Client: My target is a DUF4402 domain-containing protein from Prolixibacteraceae, possibly just one domain of it: MYRYFIIAFISFFLIPGEARSQESSITAEVFAEVIEALAANEDQALNFGRFTTGNNGGSVVISPGGIRSAQGSVIAAGGGYSPGKFLVEGEPGATFSIQLPQTASTLVHSESGKTMDVEGWVSDPPSGDAATLSDGERLVSIGATLNIGPVDENPVGIYSGSFIVTFAYN

The starting minibinder is: SHDDDPPDKVVWREGGFAILLLPPGAPDDDDDDELEELEEAMEELMERRARERARRRRAVERERRRRQ

Computed backbone of the complex, before any changes:
């Protein structure tokens, strides 16, 4: 009688430890493989507006917040101006980076081919920081500095061009 | 086959910019047709770019829905 009670007691130690490891690892891995594709659209053009220039030229700054200022012999005229804006869309709560142009971009005068340069690119959120897609979207604002030549280098008229901004998931 | 690739994590987008440089001069004696034509051309350019942005936005949205 008392010998088989000892055998039953020993088999009690062989049951635990098998049932818990199977389920916890599967749940964690499925979640990492599905994210929304990153998309971006220009929402607003970068428009420096209307100016006169004098004998020494000058510069115009538009901040990402839409503050315009002029320096040198360049004088701002009335009318519209705006920072550039891009609507970025993707996975809610994900972060992305913004890469601004690394070199000056060129505006071209439609009639003469004379040029101005745009540089000093700035964004909000800042291009060095991670930006967040809070509700699956984020508006990115773009500012820059326009260099305007003197009146004898830059004829009157419309100057226009384009630039490239890169957005990437972190 | 290659259409089954994971969603893109890098997006390149072209932005546009423009400026109107005006003649120096007296204000009201420059109500002539030349200044008005420059201002109208600038407005036309900005309207054309707005239409192009709208078309591109629709194309990107169609592609997003196709990938979901």
């Amino acid at each position: 009688m008392y010998r088989y009670f000892i055998i039953a007691f020993i088999s009690f130690f062989l049951i635990p430890g098998e049932a818990r490891s199977q389920e916890s690892s599967i749940t964690a891995e499925v979640f990492a493989e599905v994210i929304e594709a990153l998309a971006a659209n220009e929402d607003q053009a970068l428009n420096f507006g209307r100016f006169t220039t004098g004998n020494n030229g000058g510069s115009v700054v538009i901040s990402p917040g839409g503050i315009r200022s002029a320096q040198g012999s360049v004088i701002a005229a009335g009318g519209g101006y705006s920072p550039g804006k891009f609507l970025v869309e993707g996975e809610p709560g994900a972060t992305f980076s913004i890469q601004l142009p690394q070199t000056a971009s060129t505006l071209v005068h439609s009639e003469s081919g004379k040029t101005m340069d745009v540089e000093g690119w700035v964004s909000d959120p800042p291009s060095g920081d991670a930006a967040t897609l809070s509700d699956g979207e984020r508006l990115v604002s773009i500012g820059a500095t326009l260099n305007i030549g003197p009146v004898d280098e830059n004829p009157v008229g419309i100057y226009s061009g384009s630039f490239i901004v890169t957005f990437a998931y972190n | 086959s290659h259409d089954d690739d994971p969603p893109d994590k890098v997006v390149w987008r072209e932005g546009g910019f423009a400026i109107l440089l005006l003649p120096p001069g007296a204000p009201d004696d420059d109500d002539d047709d030349e200044l008005e034509e420059l201002e109208e051309a600038m407005e036309e350019l900005m309207e054309r770019r707005a239409r192009e942005r709208a078309r591109r936005r629709r194309a990107v949205e169609r592609e997003r829905r196709r990938r979901q």

Where does it sit?

Consultant: Everything I say about structures and binding comes from computation, not measurement. The binder's strand pairs with target backbone around L46–F51 on one side and G157–Y169 on the other, while its helix lies alongside. Below, mutated residues are the binder's and their contact partners are the target's.

Client: In the first round, A18 makes backbone hydrogen bonds with L46 and F48, while helix residues M42 and M46 touch I158 and N47. Would A18→P, M42→A and M46→Y leave binding unaffected?

Consultant: No, predicted binding drops, and the complex cannot be modelled reliably. Proline lacks the amide hydrogen for strand pairing, a plausible cause, though the three mutations aren't separated.

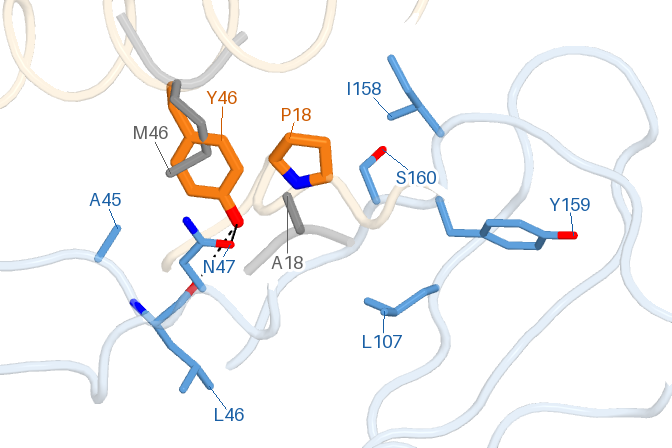
A18→P and M46→Y near target L46, N47 and I158, with old side chains gray, new ones orange and target residues blue. Throughout, dashed lines are the polar contacts of just the one model drawn; only those that persist from model to model count as bonds in the text.

Client: Strand residue I19 nestles against F51, L107, L146 and Y159. Should I19→Y keep, gain or lose binding?

Consultant: It is likely to lose binding, and no dependable placement emerges. This greasy pocket probably has little room for a hydroxyl-bearing ring.

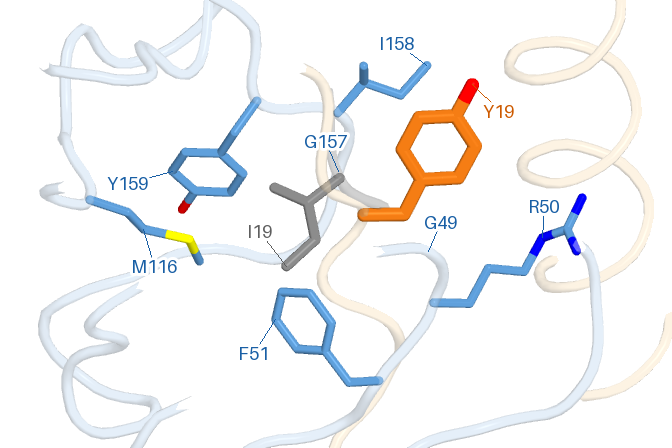
I19→Y near target F51, M116 and Y159.

Client: L21, ending the strand, touches F51, T52, T53, N154 and Y159; loop residue P27 and helix residue L35 have no lasting contacts. Any penalty from L21→I, P27→L and L35→V?

Consultant: None; a large bonus is predicted, making this the best design so far, with all three carried forward. I21 keeps T53 and Y159 and reaches M116, I148 and V156. L27 meets I75 and A77, while V35 stays unengaged. Added hydrophobic contact may explain it, but no mutation earns the credit alone.

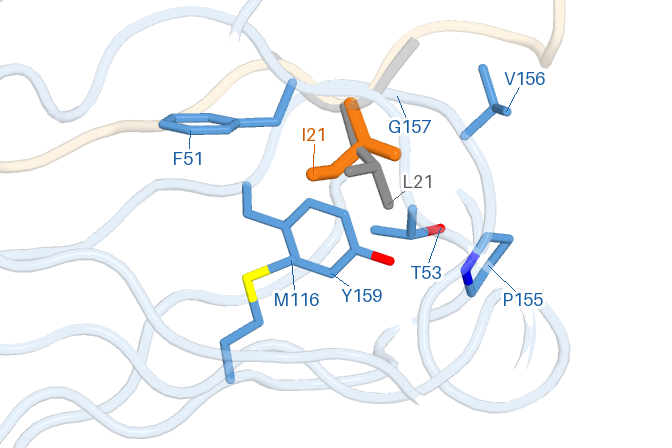
L21→I near target T53, M116, V156 and Y159.

Client: Strand residue L20 rests against R50, G157 and I158. With L20→I, should we expect improvement?

Consultant: No, expect a steep decline. I20 keeps its backbone bonds to G49 and F51 and its R50 contact, but loses G157 and I158. Branching nearer the backbone apparently fits this spot poorly.

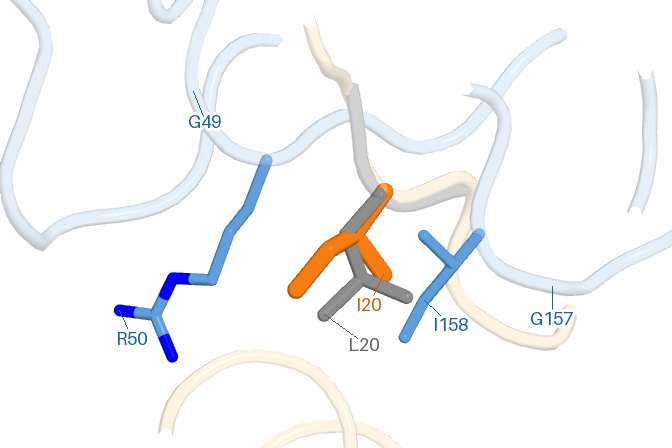
L20→I near target R50, G157 and I158.

Client: In the strand, G15 pairs with F163, and F17 fills a pocket including L46, L107, V118 and W121. M42 touches I158. Would G15→L, F17→V and M42→R leave binding unchanged?

Consultant: No, predicted binding falls sharply. L15 adds contacts with L46 and F86, and R42 hydrogen-bonds to N47, but V17 no longer reaches V118 or W121. Underfilling that pocket may contribute, as may crowding at position 15.

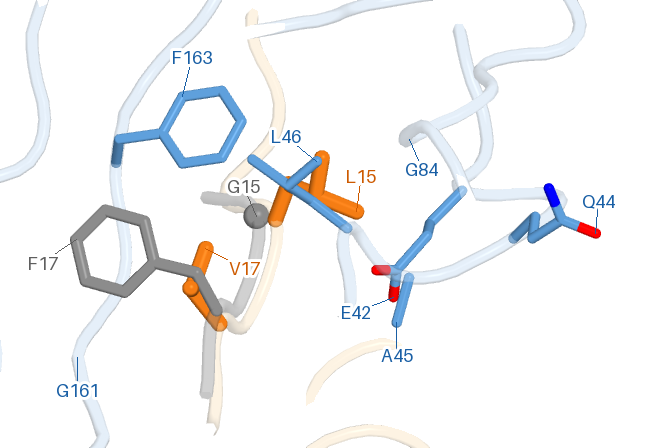
F17→V and G15→L near target L46, G161 and F163.

Client: Loop residue K9 pairs with Y169, I19 occupies its pocket, and helix residue V60 grazes A39 and N41. Do K9→Y, I19→F and V60→T keep, gain or lose binding?

Consultant: They are likely to lose a great deal. Y9 adds contact with I35 and T60 hydrogen-bonds to N41, while F19 loses F51. Given the tyrosine result, I suspect position 19 dislikes rings, though phenylalanine isn't tested alone.

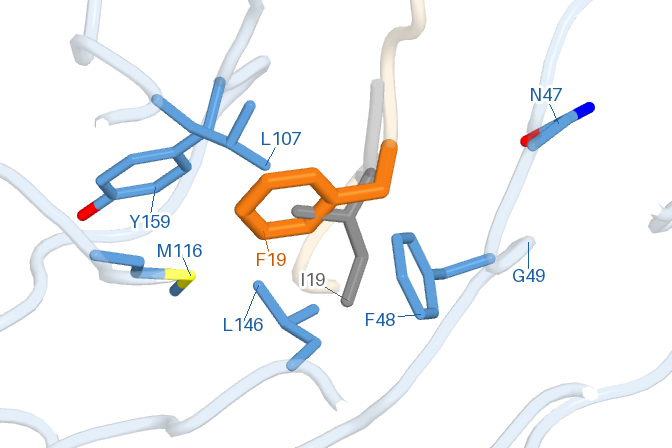
I19→F near target F48, L107, M116 and L146.

Client: Helix residue L45 only brushes I158 and S160. Any penalty from L45→A?

Consultant: Yes, a heavy predicted penalty. A45 makes no lasting target contact, but so small a change doesn't explain the result. Leucine might help seat the helix.

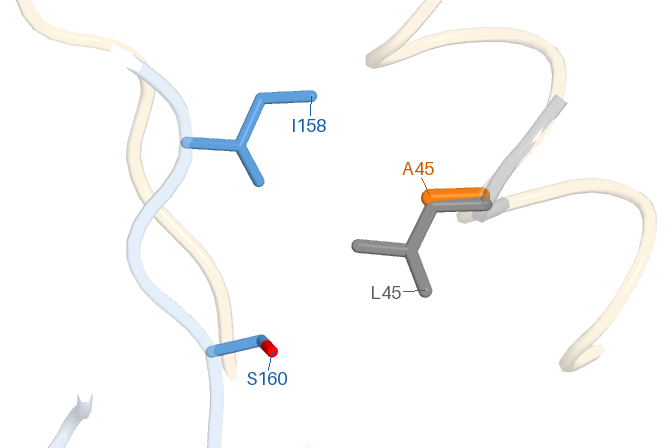
L45→A near target I158 and S160.

Client: In the strand, R13 hydrogen-bonds to A40's backbone and touches F86, and E14 hydrogen-bonds to S162. Helix residue R64 forms a salt bridge with E89. Should R13→E, E14→M and R64→A improve things?

Consultant: No, expect a large decline. The A40 and S162 hydrogen bonds and the salt bridge all disappear. Removing two positive charges near an acidic target surface probably hurts, but the blame can't be divided.

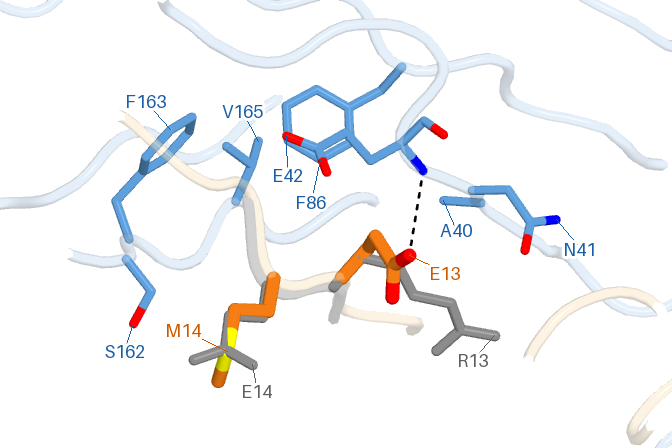
R13→E and E14→M near target A40, F86 and S162.

Client: Loop residue D8 pairs with L38's backbone. On the helix, E39 skims R50 and M42 touches I158. Is binding unaffected by D8→E, E39→N and M42→P?

Consultant: No, predicted binding drops steeply, with no trustworthy arrangement of the complex. A proline disrupting the helix is one possible cause.

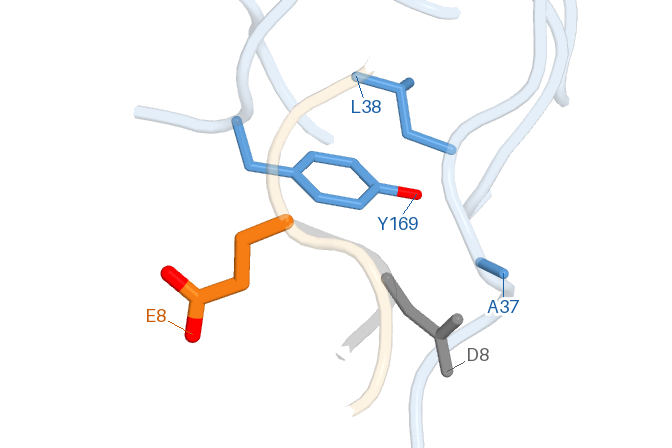
D8→E near target A37, L38 and Y169.

Client: Strand residue V10 touches A168. On the helix, R49 hydrogen-bonds to G161's backbone and R57 forms a salt bridge with D43. Would V10→I, R49→H and R57→V keep, gain or lose binding?

Consultant: They are likely to keep it, so the best design so far stands. I10 still touches A168, H49 hydrogen-bonds to E42, and V57 touches N41. A new salt bridge from binder R53 to target E42 may offset the lost one.

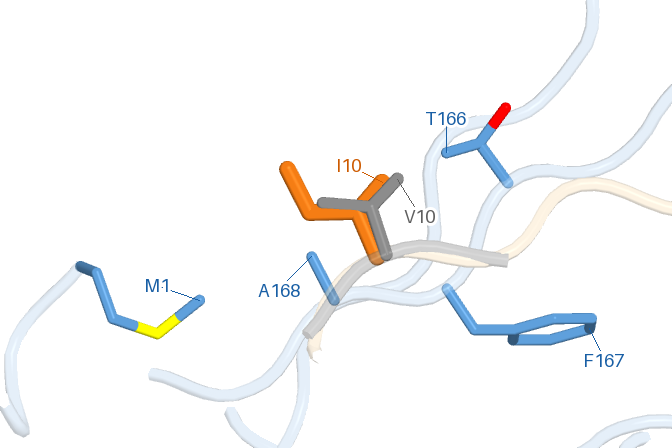
V10→I near target T166, F167 and A168.

Client: V10 touches A168, R13 contacts A40 and F86, and terminal Q68 just reaches E36. Any penalty from V10→L, R13→K and Q68→Y?

Consultant: Yes, a penalty is predicted. K13 preserves arginine's contacts, L10 adds T166, and Y68 has no stable partner. The contacts offer no clear explanation.

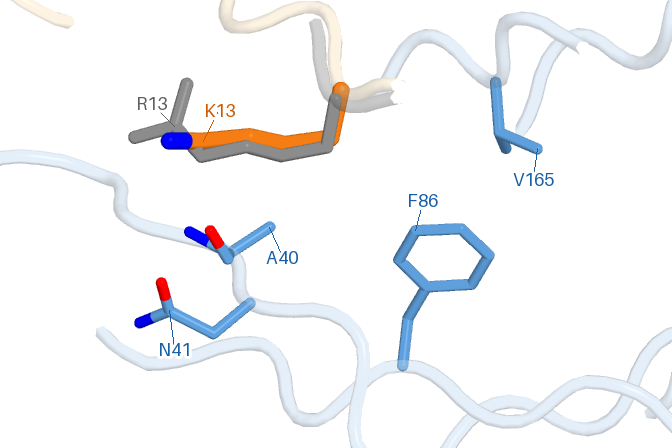
R13→K near target A40, N41, F86 and V165.

Client: Back to L20, against R50, G157 and I158. Should L20→Q improve the binder?

Consultant: No, expect a major decline. Q20 gains a hydrogen bond to R50 and retains I158 but, like isoleucine, loses G157. Both leucine's shape and its greasiness seem to matter.

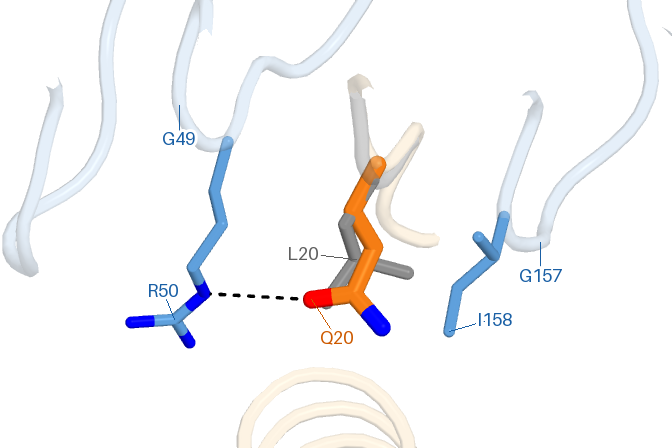
L20→Q near target R50, G157 and I158.

Client: Helix residue E34 grazes V156. Is it true that E34→V leaves binding unaffected?

Consultant: No, predicted binding drops. V34 has no persistent target contact, which explains little; valine's poor fit in helices might contribute.

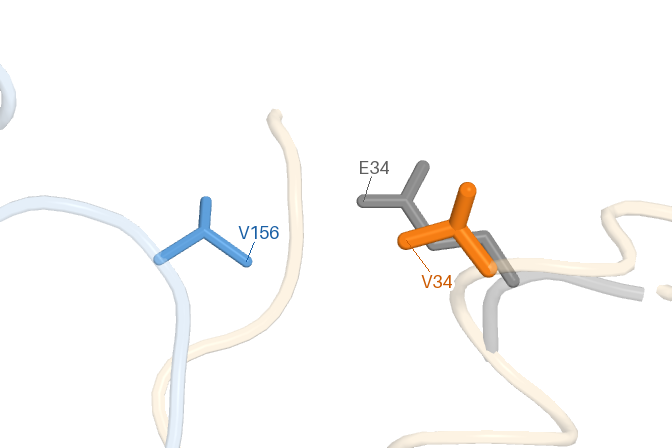
E34→V near target V156.

Client: L27 lies against I75 and A77. Is L27→H expected to keep, gain or lose binding?

Consultant: It is likely to keep it, and leucine stays. H27 gives up both contacts, suggesting this patch is dispensable and was not the main source of the earlier gain.

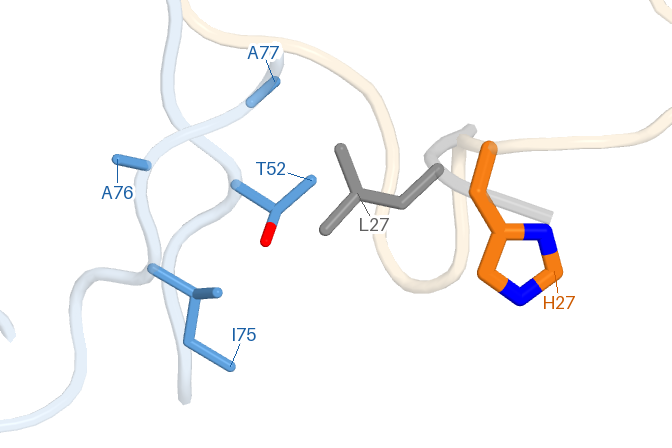
L27→H near target I75, A76 and A77.

Client: F17 reaches S105, T106, V118 and W121 in its pocket. Any penalty from F17→P?

Consultant: Yes, the prediction shows a penalty. P17 touches L46, L107 and F163 but misses those four, and pairing shifts around binder residues 7–9. Like valine, it seems too small for the pocket.

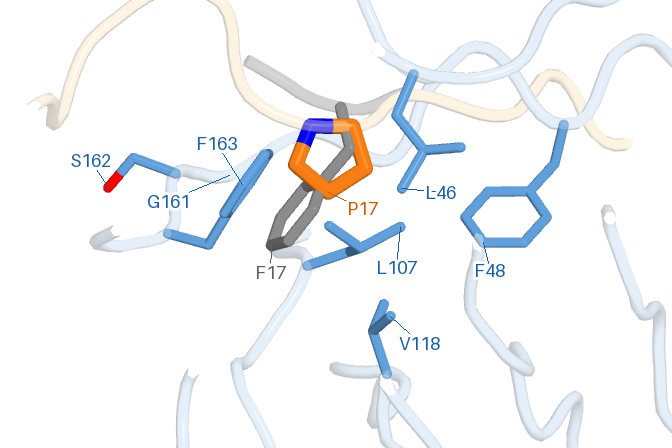
F17→P near target L46, L107, V118 and F163.

Client: With F17 in that same pocket beside T106, should we expect improvement from F17→Y?

Consultant: Yes, improvement is expected, and this becomes the best design so far. Y17 keeps nearly all the ring's contacts and adds a hydrogen bond to T106's backbone. Its hydroxyl probably anchors the ring while the pocket stays filled.

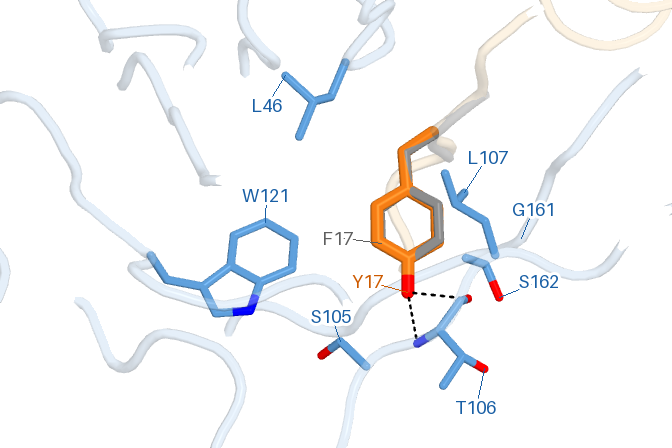
F17→Y near target T106, L107 and W121.

Client: K9 pairs with Y169's backbone and leans against that residue. Would K9→R leave binding unaffected?

Consultant: Yes, predicted binding is essentially unaffected, so lysine stays. R9 makes the same contacts, as one might expect from another long, positive side chain.

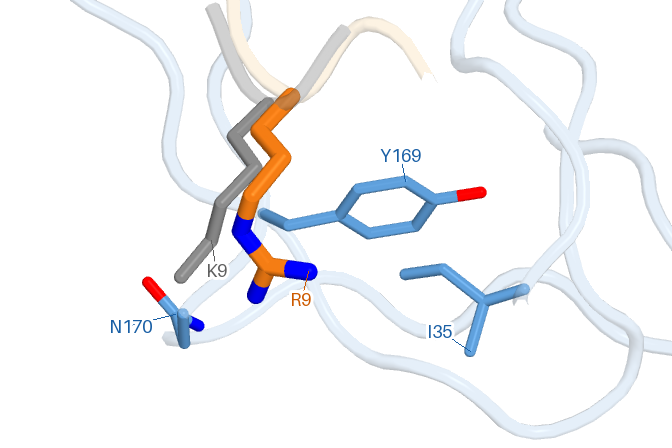
K9→R near target I35, Y169 and N170.

Client: Which design is best overall?

Consultant: The one carrying F17→Y, L21→I, P27→L and L35→V. It is predicted to bind far better than the start, with a confidently modelled interface: SHDDDPPDKVVWREGGYAILILPPGALDDDDDDEVEELEEAMEELMERRARERARRRRAVERERRRRQ

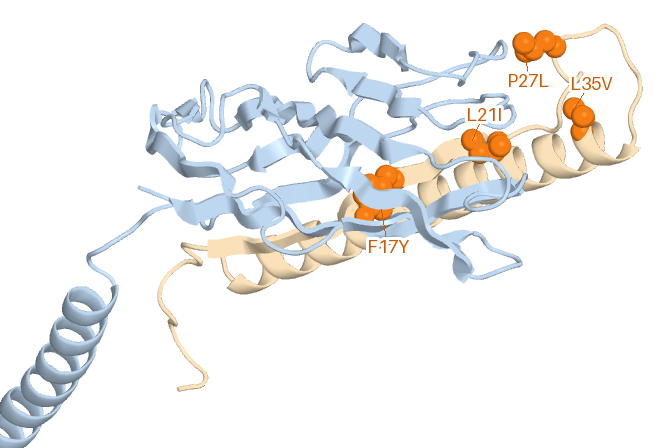
The whole final complex, with the target pale blue, the binder pale orange and side chains that differ from the start as orange spheres.

Client: So what does this target want from a binder?

Consultant: The predictions favor a strand paired on both sides, with closely fitted side chains at binder positions 17–21. Position 17 prefers a large ring, ideally tyrosine bonding to target T106. Position 19 favors isoleucine in the pocket of target F51, L107 and L146, and position 20 favors leucine against target G157 and I158. Isoleucine at 21, reaching target M116 and I148, also looks favorable, though it never changes alone.

Keep binder L45 and E34 despite their sparse contacts and, more tentatively, R13 and R64. Position 9 accepts lysine or arginine, and position 27 leucine or histidine. The predictions argue against small residues at 17, rings at 19, isoleucine or glutamine at 20, and proline within the paired strand or, less certainly, the helix.